Researcher: The target is a bacterial nuclear transport factor 2 family protein: MNHFIQLLEEELLSADVRQSREKMDQFLSADFFEFGSSGKTYDKKSVLENLRQLELKNSQIADFTIVVEEESLVICSYRLLLNSFPHSFRSSVWCNNNDEWQMRFHQASKID

The starting nanobody, numbered sequentially along its chain, is: QVQLVESGGGSVQAGGSLRLSCAASGVTFDLIYVGWFRQAPGKQREFVAAILIRDNKPYYADSVKGRFTITRDNAKNTMYLQMDSLKPEDTAVYYCNARQLTDTGYSNNYWGQGTQVTVSS

Here is the predicted structure of the unmutated complex.
């Protein structure tokens, strides 16, 4: 399995990245969009304007899995834990353009 | 800008060891990871190992786990890859890599020039 994508997911969860518009911008492709755990959809612009308000305290990735691995495309899934408690299932699509992996799509499904 | 300079490559027989070094210079405050990729002739560049700067946690490709060890010397801005139990399949050009994310909106993905590792049977 390609642990490099897990490293990038770990960085996206960090407060340093999530609280910086400029750093988040660098991780997301121009056409990025996501389905949030609340059922709302967000595009790159709305994420950069609002998402840093959603603090992820003591986040941990569990059960990280590469679902599809191609030359310039990776689909991965994992469980997000917050404060050691299950929070959501996550899936992401990453695309590589000119040796730059950026997130193209993200979906969160809350764990009851 | 960040400059990465690799050293320590060479030729070794299967079962042998090599230690690669990657010295980083320039503006290194905003690095998020440093690591190693490799590319064999006719193949895609593949991940080998990396250290996440925030917590110094290492990550390894499955093909090298247990045989390679990545470490970092913060005082010297130098990263090391200890490669043990080398196999012919490890023959490749090894590239040092670092990704920098800044609050100025630049995303910089730096690569060294590469160092050849050759493992003969």
């Amino acid at each position: 399995m390609n642990h490099f994508i897990q490293l990038l997911e770990e960085e996206l969860l960090s407060a340093d990245v999530r609280q910086s518009r400029e750093k988040m911008d660098q991780f997301l492709s121009a056409d990025f969009f996501e389905f949030g755990s609340s059922g709302k959809t967000y595009d790159k612009k709305s994420v950069l304007e609002n998402l840093r308000q959603l603090e992820l305290k003591n986040s941990q990735i569990a059960d990280f899995t590469i679902v599809v691995e191609e030359e310039s495309l990776v689909i991965c899934s994992y469980r997000l834990l917050l404060n050691s408690f299950p929070h959501s299932f996550r899936s992401s699509v990453w695309c590589n353009n000119n040796d730059e992996w950026q997130m193209r799509f993200h979906q969160a499904s809350k764990i009851d | 800008q960040v400059q990465l300079v690799e050293s320590g490559g060479g030729s070794v027989q299967a079962g042998g060891s090599l230690r690669l070094s990657c010295a980083a210079s320039g503006v290194t405050f905003d690095l998020i990871y440093v690591g190693w990729f490799r590319q064999a002739p006719g193949k895609q560049r593949e991940f080998v190992a990396a250290i996440l700067i925030r917590d110094n946690k290492p990550y390894y490709a499955d093909s090298v786990k247990g045989r390679f060890t990545i470490t970092r010397d913060n005082a010297k801005n130098t990263m090391y890859l200890q490669m043990d139990s080398l196999k012919p399949e490890d023959t490749a050009v090894y590239y040092c890599n670092a990704r920098q994310l800044t609050d100025t909106g630049y995303s910089n993905n730096y690569w060294g020039q590469g160092t050849q590792v050759t493992v003969s049977s």

Modeller: Every structure and change in binding here is computed from a model of the interface, not measured.

Researcher: In the nanobody, Arg54 forms a salt bridge with target Glu11, while Arg99 pairs with target Glu100 and hydrogen-bonds to the Gln26 backbone. What do R54G and R99K do?

Modeller: The mutant comes out behind in the prediction, with no reliable bound structure. Glycine removes one positive charge, and lysine may not reproduce arginine's spread of hydrogen bonds.

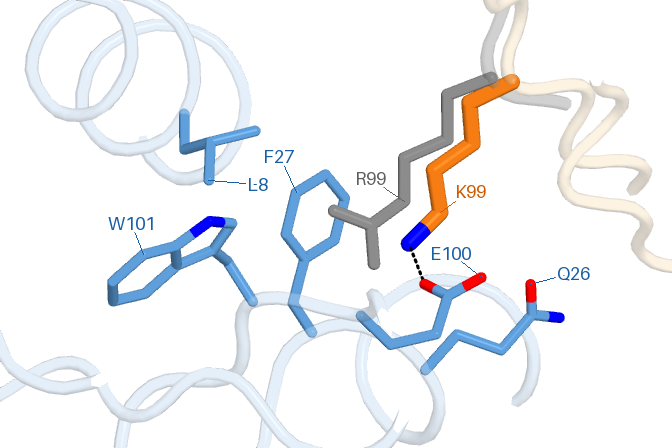
R99K is shown near target Gln26 and Glu100, with the old side chain gray, the new one orange and target residues blue. In every panel, a dashed line is a polar contact in that particular model; the description keeps to bonds found in a majority of the models.

Researcher: What about R54G with Y59W and N109Q? Binder Tyr59 rests against target Leu7, and binder Asn109 hydrogen-bonds to the backbone of target Asp99.

Modeller: That is a predicted loss, and the new contacts are uncertain. The missing salt bridge could matter, as could fitting larger side chains at the other two sites.

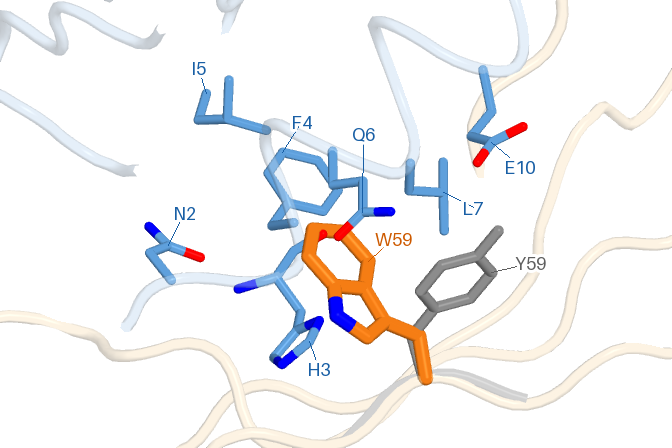
Y59W is laid onto the starting pose near target His3, Gln6 and Leu7.

Researcher: Binder Tyr33 touches target Phe4 and Leu7, and binder Leu101 lies against target Lys23, Gln26 and Phe27. How do Y33D and L101K fare?

Modeller: They are expected to hurt. The model cannot place this mutant confidently, but both mutations bring charge to largely hydrophobic contacts, where shedding water would probably be costly.

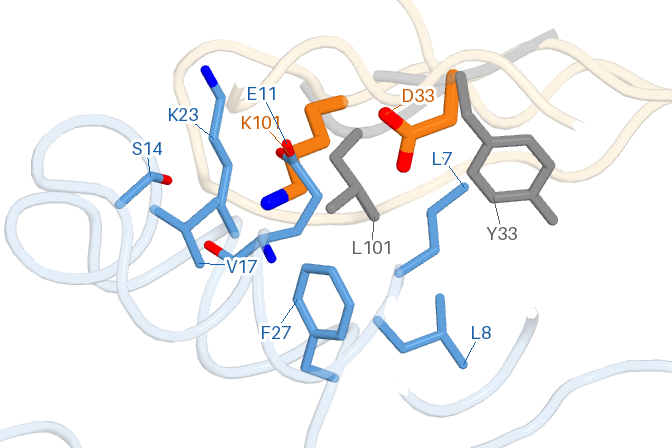
L101K and Y33D are overlaid on the starting pose beside target Leu7, Lys23 and Phe27.

Researcher: And Y33E, T102Y and T104A? The backbone of binder Thr102 hydrogen-bonds to target Gln26, while binder Thr104 only grazes target Glu22.

Modeller: This is a poorer predicted binder, without a dependable pose. Glutamate is plausibly a bad substitute for an aromatic ring beside target Phe4 and Leu7, though the threonine replacements may contribute.

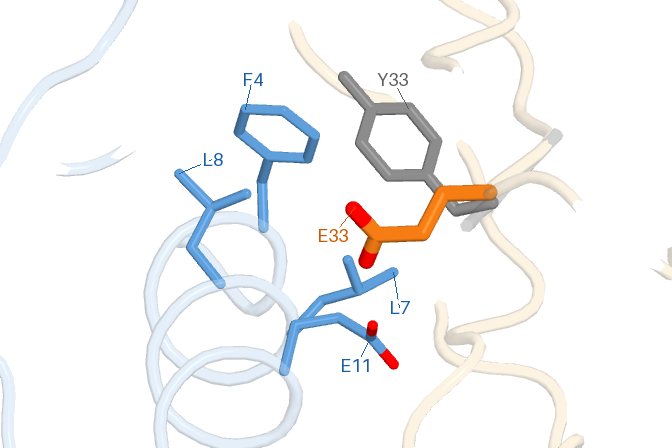
Y33E is superimposed on the starting pose near target Phe4 and Leu7.

Researcher: Suppose Y33V comes with L52G, replacing a leucine that contacts target Leu7 and Glu11.

Modeller: The pair is predicted to be damaging. No clear arrangement emerges, but shrinking both side chains probably leaves target Leu7 less well covered.

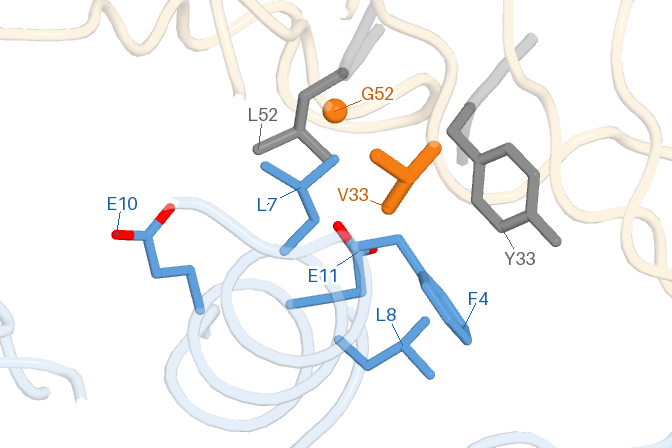
Y33V and L52G appear with target Phe4, Leu7 and Glu11.

Researcher: What happens with Y33W, T102Q and T104F, at the tyrosine by target Phe4 and the threonines by target Gln26 and Glu22?

Modeller: The mutant falls behind the baseline in the prediction, and its contacts are unresolved. All three side chains grow, so crowding is one possible cause.

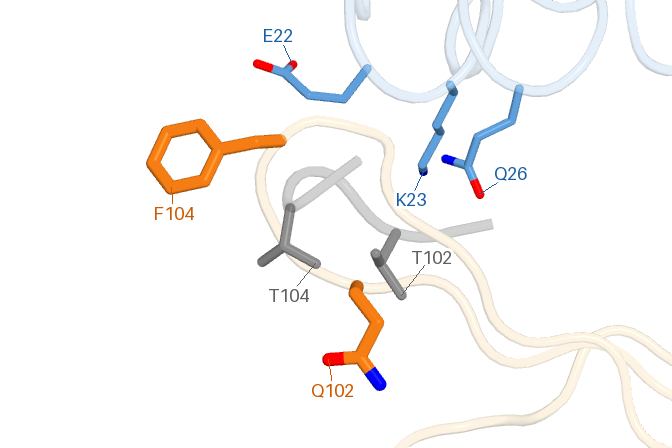
T102Q and T104F are laid onto the starting pose near target Glu22, Lys23 and Gln26.

Researcher: Y33F and Y59S alter both tyrosines that meet target Leu7. What is the result?

Modeller: A predicted loss, with no trustworthy pose. Binder position 33 loses only its hydroxyl, whereas position 59 loses its ring. Reduced packing is a reasonable guess, but the hydroxyl may matter too.

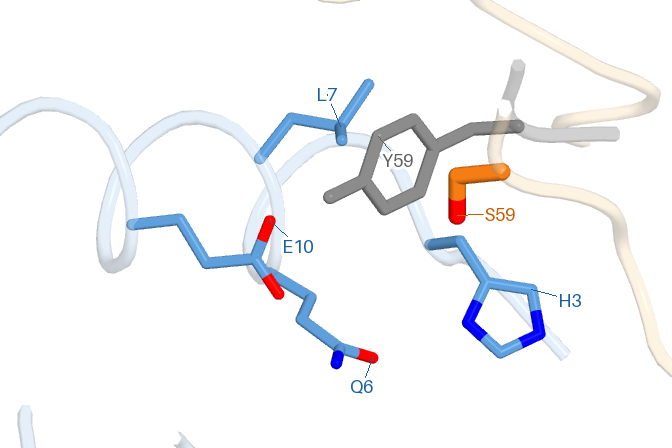
Y59S is shown beside target His3, Gln6, Leu7 and Glu10.

Researcher: How about Y33R, D103F and Y106S? Binder Asp103 hydrogen-bonds to target Ser20 near the like-charged Glu22, and binder Tyr106 brushes target Gln26.

Modeller: Together they are expected to hurt, so the starting design remains the baseline. The geometry is uncertain, though arginine may suit the target's Phe4 and Leu7 patch poorly, and phenylalanine cannot keep aspartate's hydrogen bond.

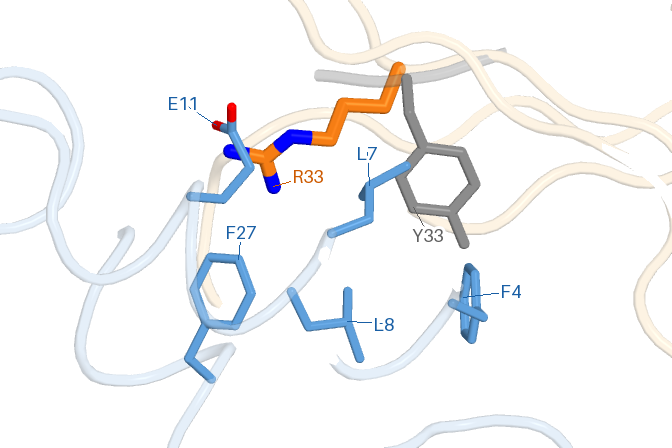
Y33R is overlaid on the starting pose among target Phe4, Leu7 and Glu11.

Researcher: What of L52D and Y106R, changing the leucine against target Leu7 and Glu11 and the tyrosine at the edge of target Gln26?

Modeller: This mutant comes out ahead in the prediction and becomes the baseline. Binder Asp52 still touches target Leu7 but sits near the negative Glu11, and binder Arg106 hardly reaches target Gln26, so those contacts do not explain the gain. Elsewhere, binder Asp62 now meets target Met1 and binder Arg99 lies closer against target Glu100, which may reflect a small shift in seating.

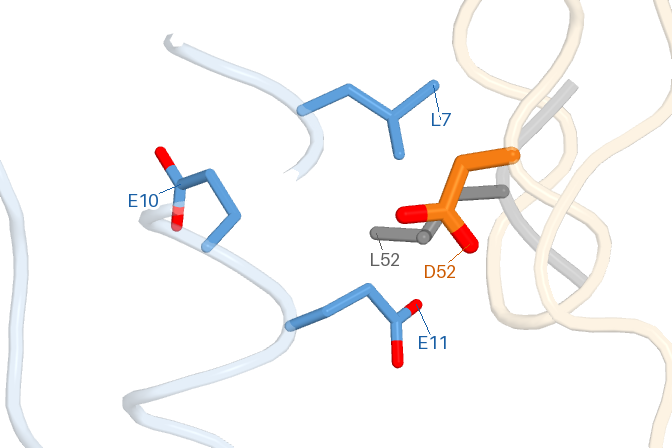
L52D appears with target Leu7, Glu10 and Glu11.

Researcher: On this baseline, binder Tyr59 contacts target His3, Gln6 and Leu7. What if Y59F joins L101Y, at the leucine against target Phe27, and G105K, at a glycine skimming target Glu22 and Gln26?

Modeller: The predicted loss is large, and no convincing complex forms in the model. Tyrosine may be too bulky for the leucine's site, or replacing glycine may restrict the CDR3 loop. The lost hydroxyl at position 59 could also count.

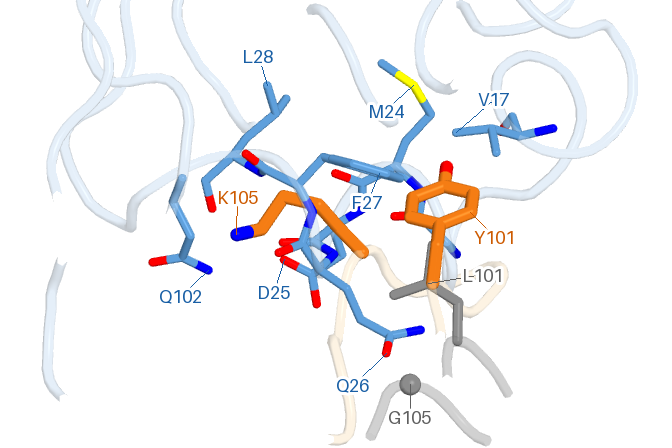
G105K and L101Y are laid onto the baseline pose near target Lys23, Gln26 and Phe27.

Researcher: And D52S with Y59D, both at binder residues touching target Leu7?

Modeller: That gives a far poorer predicted binder whose placement is unclear. Trading the tyrosine ring for a carboxylate probably sacrifices packing along the target helix, although the serine's share cannot be separated.

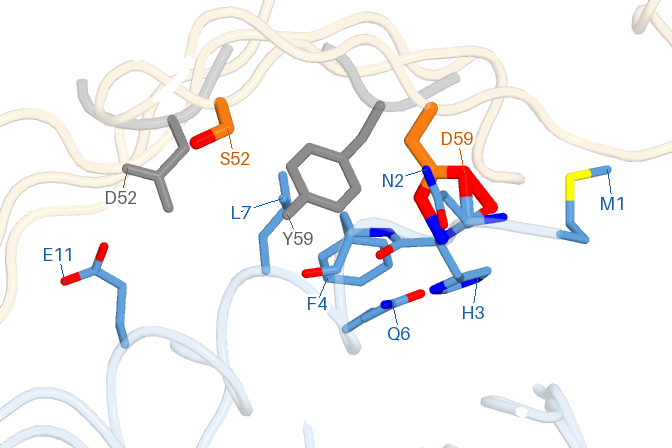
Y59D and D52S are shown with target His3, Gln6, Leu7 and Glu11.

Researcher: Binder Arg99 now hydrogen-bonds to the backbones of target Gln26 and Trp101 and pairs with Glu100, while binder Asp103 pairs with target Lys23. What do R99D and D103E do?

Modeller: They are predicted to be severely damaging, leaving no reliable pose. The charge reversal is the likelier cause, since aspartate would repel target Glu100 and cannot donate arginine's hydrogen bonds, but it is not tested alone.

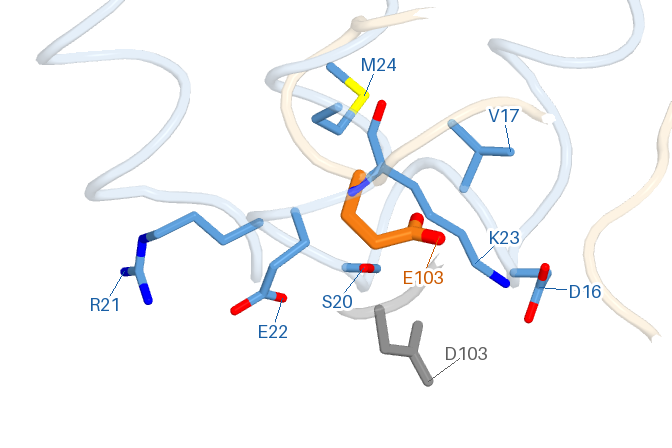
D103E is superimposed on the baseline pose near target Ser20, Glu22 and Lys23.

Researcher: Consider R54K and N109V, replacing the arginine paired with target Glu11 and the asparagine bonded to the backbone of target Asp99.

Modeller: They bring a large predicted gain, and both are carried forward. Binder Lys54 keeps the salt bridge and touches target Ser14. Binder Val109 gives up the hydrogen bond but nestles against target Asp99 and Glu100, and the binder's framework Trp111 gains a hydrogen bond to that same Asp99. A compact nonpolar side chain may let this target loop settle better, though either mutation could drive the gain.

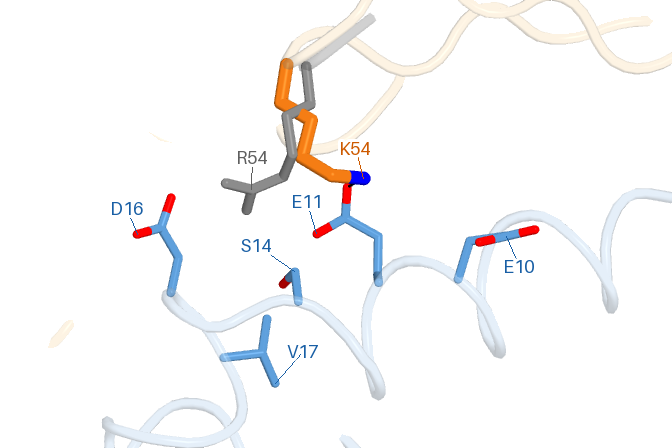
R54K appears beside target Glu11, Ser14 and Asp16.

Researcher: What about I32L, T104S and V109N? Binder Ile32 lies against target Glu11 and Phe27, the threonine lightly contacts target Glu22, and the valine meets target Asp99 and Glu100.

Modeller: The mutant comes out behind in the prediction. Binder Leu32 and Ser104 keep similar contacts. Binder Asn109 regains its hydrogen bond, but Trp111 loses its own to target Asp99, and binder Tyr59 loses touch with target His3. This fits a useful role for valine without isolating it.

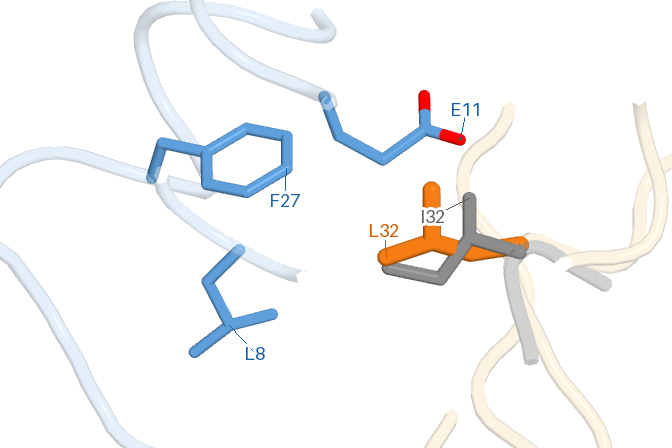
I32L is shown with target Leu8, Glu11 and Phe27.

Researcher: Binder Asp52 touches target Leu7 near Glu11, and binder Tyr59 spans target Asn2, His3, Gln6 and Leu7. How do D52N and Y59H fare?

Modeller: They make a poorer predicted binder. Binder Asn52 removes the like-charge pairing but scarcely reaches target Leu7. Binder His59 keeps target Gln6 and Leu7 and hydrogen-bonds to Glu10, while losing Asn2 and His3. Binder Lys54 gains polar links to target Ser14 and Asp16, and binder Lys57 meets target Glu10. The lost packing seems to outweigh these additions.

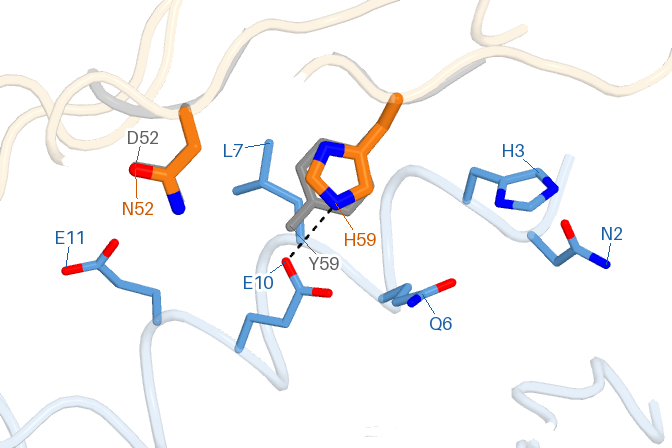
Y59H and D52N appear among target Gln6, Leu7, Glu10 and Glu11.

Researcher: And V34M, D103T and S107G? Binder Val34 has no consistent target contact, and Asp103 hydrogen-bonds to target Ser20. Binder Ser107 leans on target Gln26, bonds to it through the backbone, and also bonds to target Glu100.

Modeller: The combination is predicted to be advantageous and is kept. Binder Met34 still makes no regular contact, Thr103 only skims target Ser20, Glu22 and Lys23, and binder Gly107 retains just the backbone bond. Binder Arg99 gains contact with target Phe27. Glycine may help CDR3 settle, but the mutated residues' own contacts do not explain the gain.

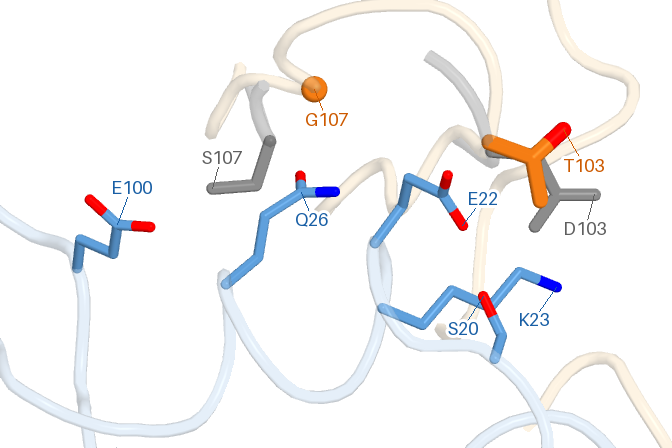
S107G and D103T are shown near target Ser20, Gln26 and Glu100.

Researcher: Which design is best overall?

Modeller: The one carrying V34M, L52D, R54K, D103T, Y106R, S107G and N109V. It is a far better predicted binder than the start, with a confidently modelled interface: QVQLVESGGGSVQAGGSLRLSCAASGVTFDLIYMGWFRQAPGKQREFVAAIDIKDNKPYYADSVKGRFTITRDNAKNTMYLQMDSLKPEDTAVYYCNARQLTTTGRGNVYWGQGTQVTVSS

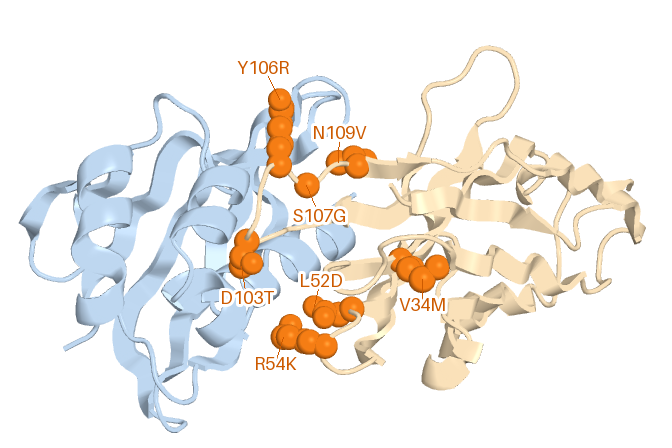
The whole final complex shows the target in pale blue and the binder in pale orange, with side chains that differ from the start as orange spheres.

Researcher: What does this target want from a binder?

Modeller: The predictions favor hydrophobic cover for its helices. Binder Tyr33, Phe37, Phe47 and Tyr59 supply aromatic rings around target Phe4 and Leu7, while binder Ile32 and Leu101 set aliphatic side chains against target Phe27.

Around that core, they favor positive charges facing the target's acids: binder Lys54 with Glu11, Lys57 with Glu10, and Arg99 and Arg106 with Glu100. The binder backbone at positions 102 and 107 hydrogen-bonds to target Gln26, and the binder's compact Val109 and nearby Trp111 engage target Asp99.

They argue against reversing the charge at binder position 99, removing it at 54, or putting a charged or bulkier residue at 101. Every mutant replacing binder Tyr33 or Tyr59 is a predicted loss, even with another aromatic residue. Because the mutations always come in groups, these preferences are inferences, but the predictions favor keeping both tyrosines and tuning the residues around them.